# Reading the interface of a minibinder for a probable inosine/xanthosine triphosphatase

A histidine sits midway along a helical stretch of the target's surface, flanked by an isoleucine, a phenylalanine and several charged residues. The target is a probable inosine/xanthosine triphosphatase from the Parcubacteria group, and its partner is a helical, 74-residue minibinder.

Target sequence: MNVAVASKNPVKIEAVRKAFAAVWESGVEVVSCSVDATKDQPFDDETPIGAKHRAFEALKASGADLGVGLEGGIDARPEGYFVTGWCAIADTAGKITYGRSFGVPIPAYVVDRMKKEGKELGDIVDELLDKKNTKQAEGFFGFATKNMVTREKGYIDMVVAALAPRVFPEFYKE

Starting binder: MADGITWEENYERMYRADYEYLAEKAERRAERAERGLGEADMEEEVDSYRRIMREHGAVISEENIYNFFRFLFQ

Predicted structure:
Amino acid sequence: MNVAVASKNPVKIEAVRKAFAAVWESGVEVVSCSVDATKDQPFDDETPIGAKHRAFEALKASGADLGVGLEGGIDARPEGYFVTGWCAIADTAGKITYGRSFGVPIPAYVVDRMKKEGKELGDIVDELLDKKNTKQAEGFFGFATKNMVTREKGYIDMVVAALAPRVFPEFYKE
Amino acid sequence: MADGITWEENYERMYRADYEYLAEKAERRAERAERGLGEADMEEEVDSYRRIMREHGAVISEENIYNFFRFLFQ
């Protein structure tokens, strides 16, 4: 089974490999591909739509059996803003399954700066640290949780979640 | 595919429909905010999405639609 991930980001690629390896111990080959992506900082339903598009672009570019799209975004909820990630998995039969990571709260002033300055979350976080030499190896999840969780864990979890309807179809009635 | 289009053709239709949906949603949200109204409910968004998909000839199952919006409106 060939699986294409629409990213050249090593963290996303490895997370896809680990998630599929947790489900199938052999016979899965993961390839990466570049896709054209809008520069949008996704909010709300823009995020899973972006993940879906990346999944189908991966299929189109590779001719794989499954396309995987990973997209990070911000949910604006009554309880505040949350950073989360979406995974979409698409196949050539047109089936789409989704998974979502846990959400990490983000202060409203950070979101306001992202919009006002046209910057990504990571850029604002780097500025808030007032130390451009400090590496954010784990990204926002690591920064906000004092390294208790990682970006890779979030990606693995959302891919595994998106695989659930394909691994346990009798429960999902598929 | 069910109506004889390839998955690549269907994806291109869905891609255009998705962007129309997002643009239309942004416009509806601005109009509602100007009138002092809250956000649309899930049923309104599902109906809008279904309509736009049909207008573009994109094939999408009700299951896929509900899976998408169920996560958005928890």

All structures and outcomes here come from computed predictions of the interface, not from measurements. Each trial alters the template, meaning the best binder so far, and is compared with it.

## Trial 1: Y11R

Y11, in binder helix 1, lies against target H53, F56 and E57, hydrogen-bonding to E57 and the H53 backbone. How does Y11R change affinity for the target?

Prediction: It probably lowers it greatly. No reliable binding arrangement emerges, which suggests that flexible arginine cannot stand in for the ring, even with a glutamate nearby.

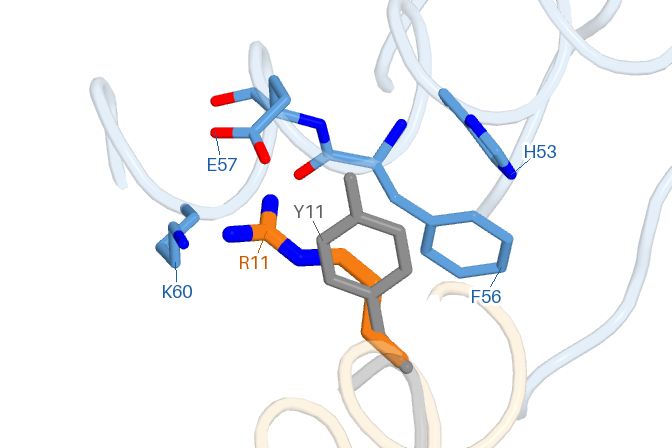
Y11R laid onto the template's pose near target H53, F56, E57 and K60, with the old side chain gray, the new orange and target residues blue. Only one of the repeated predictions is pictured each time, with dashes for its possible hydrogen bonds; the text counts only contacts that most of the models share.

## Trial 2: K25R+N64L

Binder K25 (helix 1) forms a salt bridge with target D45, while binder N64 (helix 3) grazes target G94 and I96. If K25R+N64L goes in, is the complex more or less stable?

Prediction: Less stable. Both positions keep their contacts and binder E12 pairs with target K60, but binder Y11 loses its bond to the target backbone and binder M14 leaves target K52. Neither replacement can be blamed alone.

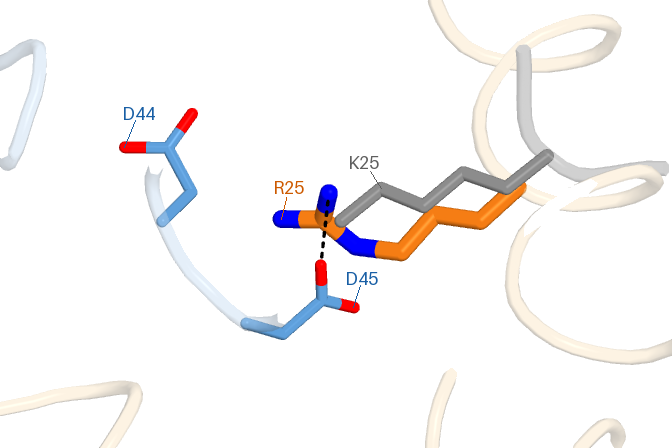
K25R beside target D44 and D45.

## Trial 3: W7E+L22R

In binder helix 1, W7 rests on target F56, L59, K60 and T92, and L22 on target D45, E46 and I49. True or false: W7E+L22R binds less tightly than the template.

Prediction: True, far less tightly. The variant finds no convincing placement, plausibly because charges replace two hydrophobic anchors, though this trial cannot separate their effects.

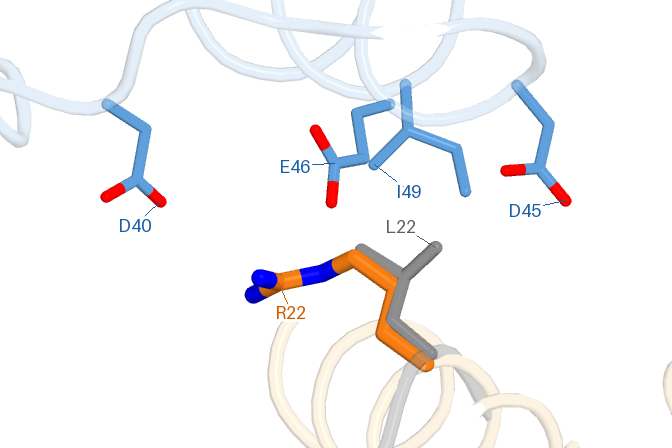
L22R overlaid on the template's pose near target D40, D45, E46 and I49.

## Trial 4: A40S

A40 lies in a binder loop and makes no lasting target contact. How does A40S change affinity?

Prediction: It probably leaves it about unchanged. Serine does not engage the target either, and the template keeps alanine.

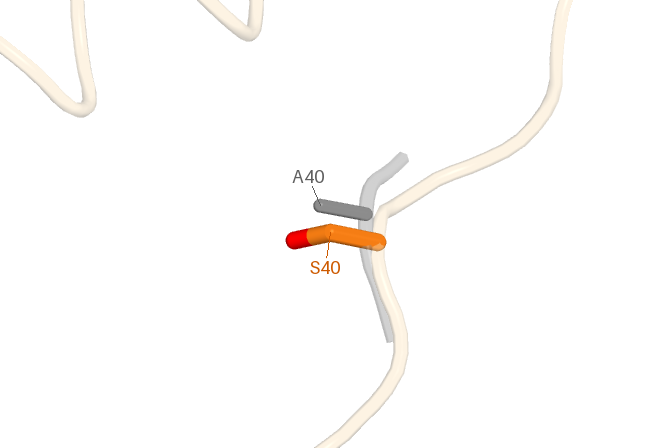
A40S, with no target residue close enough to draw.

## Trial 5: N67S+F71L

In binder helix 3, N67 has no consistent target partner, and F71 sits against target strand residues W86 and Y98. With N67S+F71L, is the complex more or less stable?

Prediction: More stable, and both replacements enter the template. S67 brushes target I96 and Y98, while L71 keeps both aromatic partners and adds a backbone hydrogen bond to target R100. Binder Y21 meets target I49, and binder M14 leaves target K52. Smaller side chains may fit these strands better, but neither replacement earns separate credit.

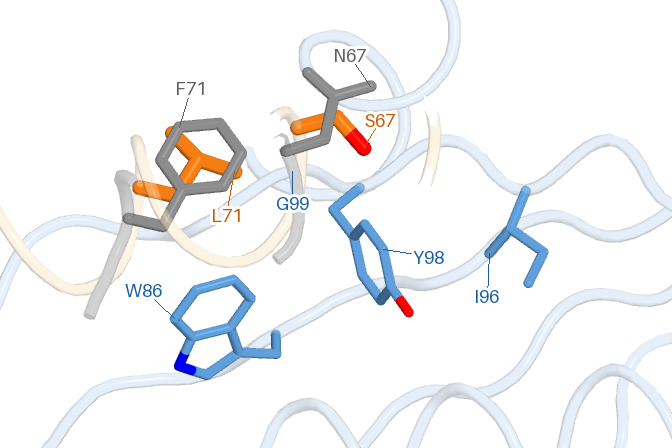
N67S+F71L beside target W86, I96, Y98 and G99.

## Trial 6: Q74K

The binder's terminal Q74 lightly touches target R77 and R100. True or false: Q74K binds less tightly than the template.

Prediction: True. K74 makes a backbone hydrogen bond to target R77, but a positive side chain near two arginines may be repelled.

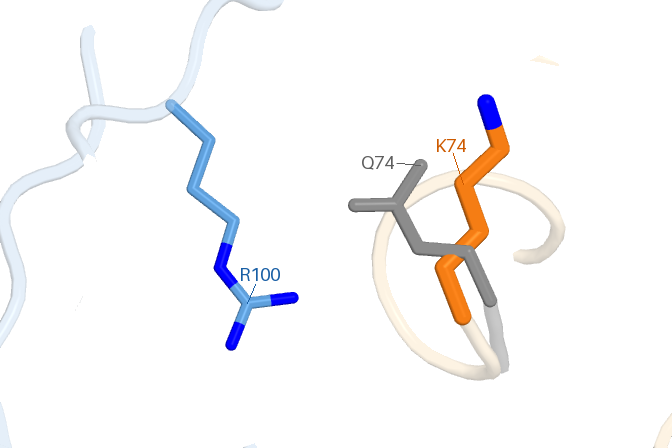
Q74K beside target R100.

## Trial 7: S67L

S67, in binder helix 3, just reaches target I96 and Y98. How does S67L change affinity?

Prediction: It probably lowers it sharply. The binder cannot be placed with confidence. Although the neighbors are hydrophobic, there may be too little room for leucine.

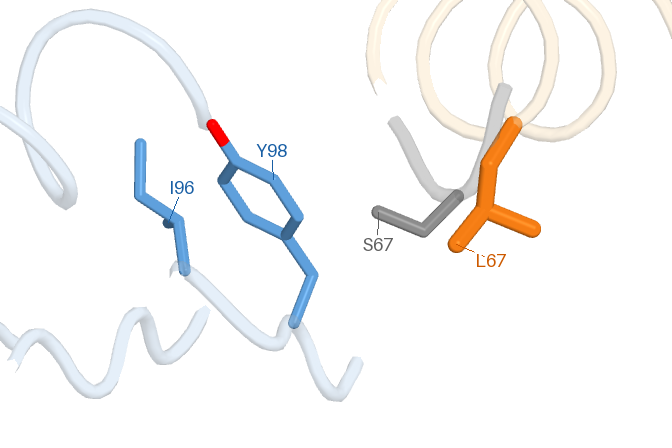
S67L beside target I96 and Y98.

## Trial 8: Y15K

Y15, in binder helix 1, leans on target H53. If Y15K goes in, is the complex more or less stable?

Prediction: More stable, so K15 joins the template. It still touches target H53 and adds a salt bridge to E57. Binder M14 regains target K52, binder Y21 loses target I49, and binder E12 nears the like-charged target E57. The gain could reflect shedding the bulky ring rather than adding the charge.

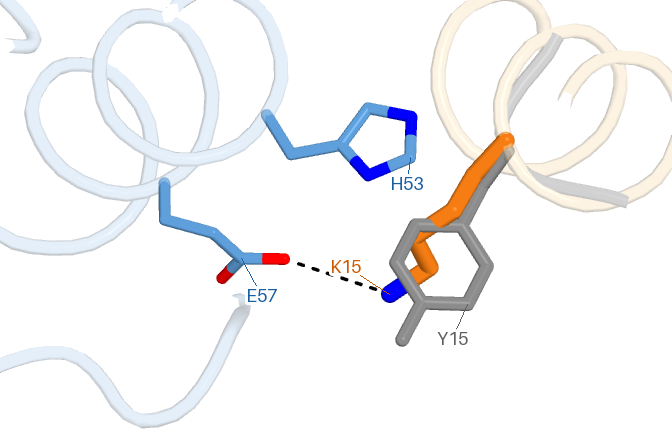
Y15K beside target H53 and E57.

## Trial 9: F68M

F68, in binder helix 3, nestles against target P48, I49 and Y98. True or false: F68M binds less tightly than the template.

Prediction: False; it is expected to bind more tightly and is carried forward. M68 keeps the same partners. Binder Y21 and L72 gain target I49 and P48 respectively, while binder M14 loses target K52. Flexible methionine may let its neighbors settle closer.

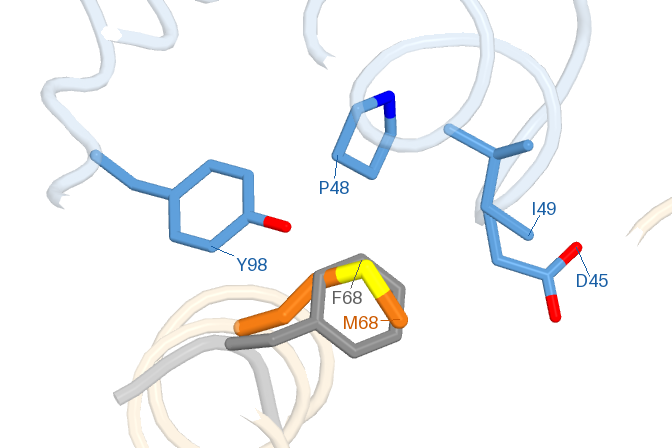
F68M beside target D45, P48, I49 and Y98.

## Trial 10: R29Y

R29, in binder helix 1, forms a salt bridge with target loop residue D44. How does R29Y change affinity?

Prediction: It probably lowers it greatly. Tyrosine finds no lasting partner, the binder shifts, and its Y21 slips off target I49. The charge pair likely holds this end of the helix in place.

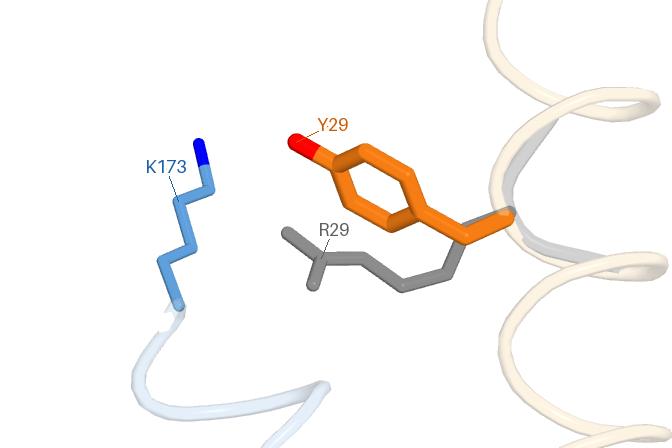
R29Y near target K173, with the old binder laid onto the new pose.

## Trial 11: L22R

Binder L22, in helix 1, covers target D45, E46 and I49. If L22R goes in alone, is the complex more or less stable?

Prediction: Far less stable, with no dependable binding arrangement. Despite the nearby acids, this spot seems to need compact hydrophobic packing. L22R could thus account for trial 3 by itself, leaving the effect of W7E unknown.

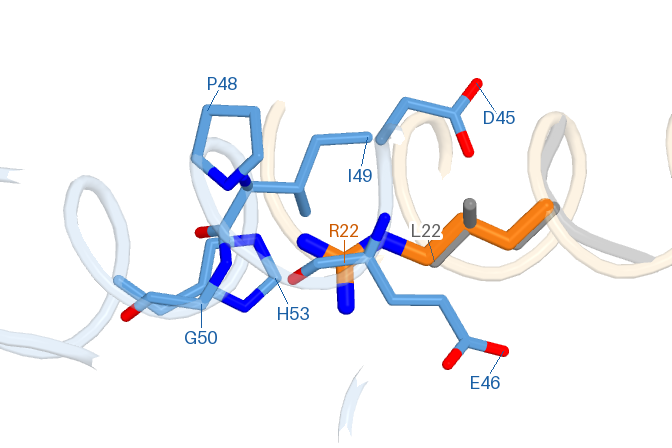
L22R overlaid on the template's pose near target D45, E46, I49 and H53.

## Trial 12: K15S

Binder K15, in helix 1, touches target H53, pairs with E57 and lies near the target's like-charged K60. True or false: K15S binds less tightly than the template.

Prediction: False; modelled binding is roughly equal, and K15 stays. Serine only grazes target H53 and has no salt bridge, while binder E45 nears target D45. Losing tyrosine therefore looks like the main benefit in trial 8.

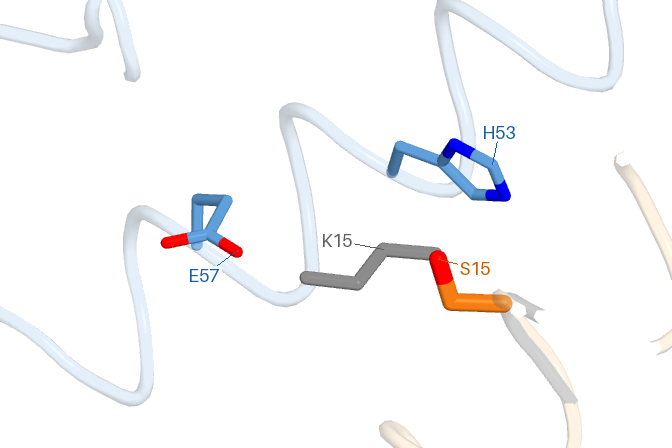
K15S beside target H53 and E57.

## Trial 13: Y21F

Y21, in binder helix 1, hydrogen-bonds to target D45 and rests on I49. How does Y21F change affinity?

Prediction: It probably changes little, and Y21 stays. Phenylalanine lies against both target residues, so the hydroxyl appears dispensable.

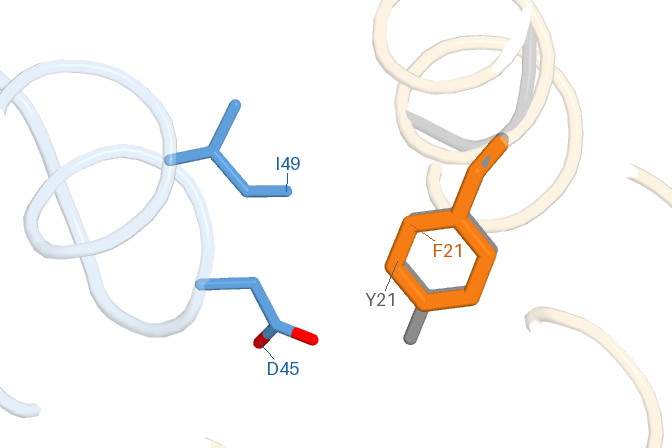
Y21F beside target D45 and I49.

## Trial 14: D18Y

D18, in binder helix 1, contacts target I49, forms a salt bridge with K52 and hydrogen-bonds to H53. With D18Y, is the complex more or less stable?

Prediction: Far less stable. No trustworthy complex emerges. Tyrosine removes the charge and is probably too large for this closely fitted polar site.

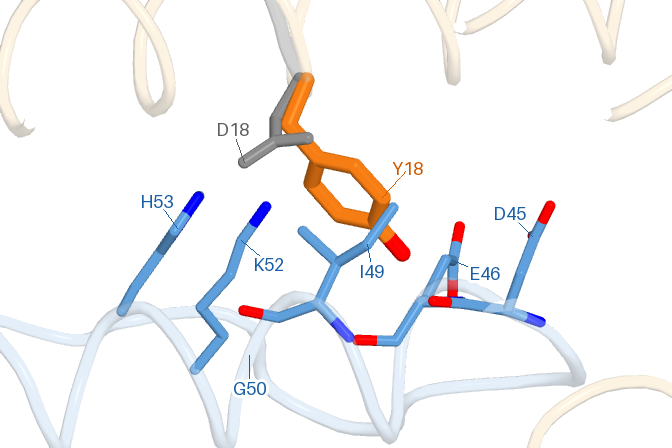
D18Y overlaid on the template's pose near target I49, G50, K52 and H53.

## Trial 15: L72N

L72, in binder helix 3, presses against target D45, P48 and W86. True or false: L72N binds less tightly than the template.

Prediction: True. Asparagine keeps target W86 and hydrogen-bonds to D45 but loses P48. The polar bond apparently does not repay the lost hydrophobic contact.

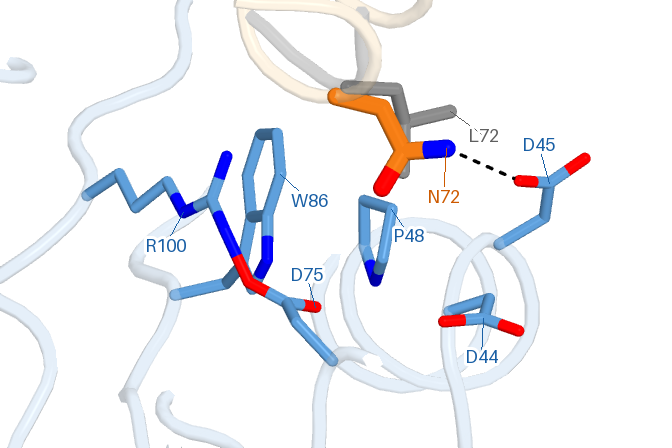
L72N beside target D45, P48, W86 and R100.

## Trial 16: S67W+L71V

In binder helix 3, S67 skims target I96 and Y98, while L71 lies on target W86 and Y98 and makes a backbone hydrogen bond to R100. How does S67W+L71V change affinity?

Prediction: It probably lowers it greatly. W67 meets target P165 and Y172 instead, V71 loses target Y98, and binder L72 loses target P48. Crowding at position 67 would agree with trial 7, but the shorter valine may also contribute.

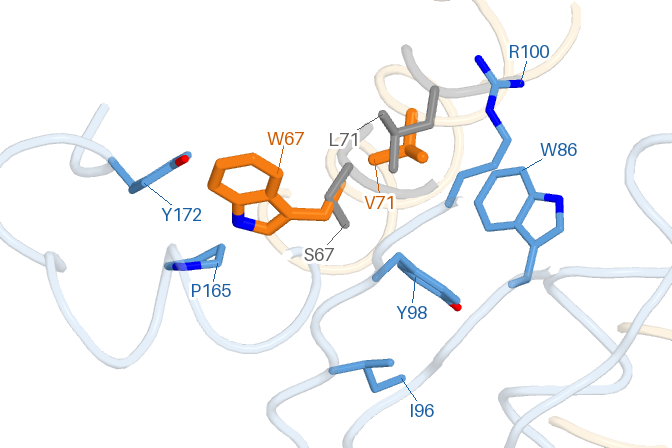
S67W+L71V beside target W86, I96, Y98, R100, P165 and Y172.

## The resulting binder: Y15K+N67S+F68M+F71L

The best design carries these four replacements and is predicted to bind far better than the start, with a confidently modelled interface.

Final binder: MADGITWEENYERMKRADYEYLAEKAERRAERAERGLGEADMEEEVDSYRRIMREHGAVISEENIYSMFRLLFQ

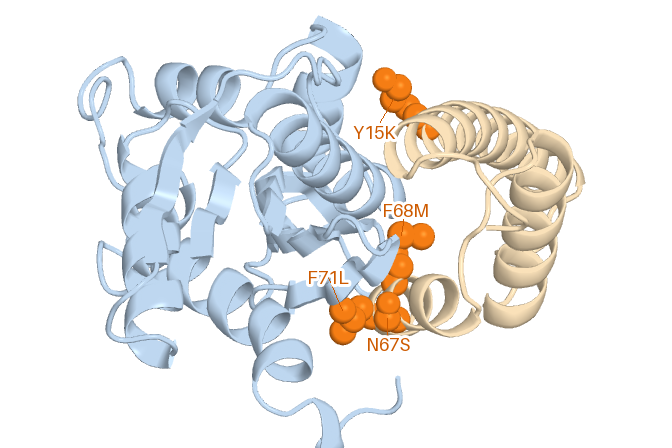
The final complex, with the target pale blue, the binder pale orange and side chains that differ from the start as orange spheres.

## What this target wants

Along binder helix 1, the predictions favor tyrosine at 11 against target H53 and F56, aspartate at 18 for target K52 and H53, leucine at 22 over target I49, and arginine at 29 opposite target D44. Binder W7 packs broadly but is never varied alone. Position 15 favors lysine or serine over tyrosine, and 21 accepts tyrosine or phenylalanine.

Along helix 3, they favor methionine at 68 and leucine at 72, together with the pairing of a small serine at 67 and leucine at 71, covering target P48, W86 and Y98.

They disfavor bulk at binder positions 18 and 67, arginine at 11 or 22, tyrosine at 29, polar asparagine at 72, and lysine at 74 beside the target's arginines.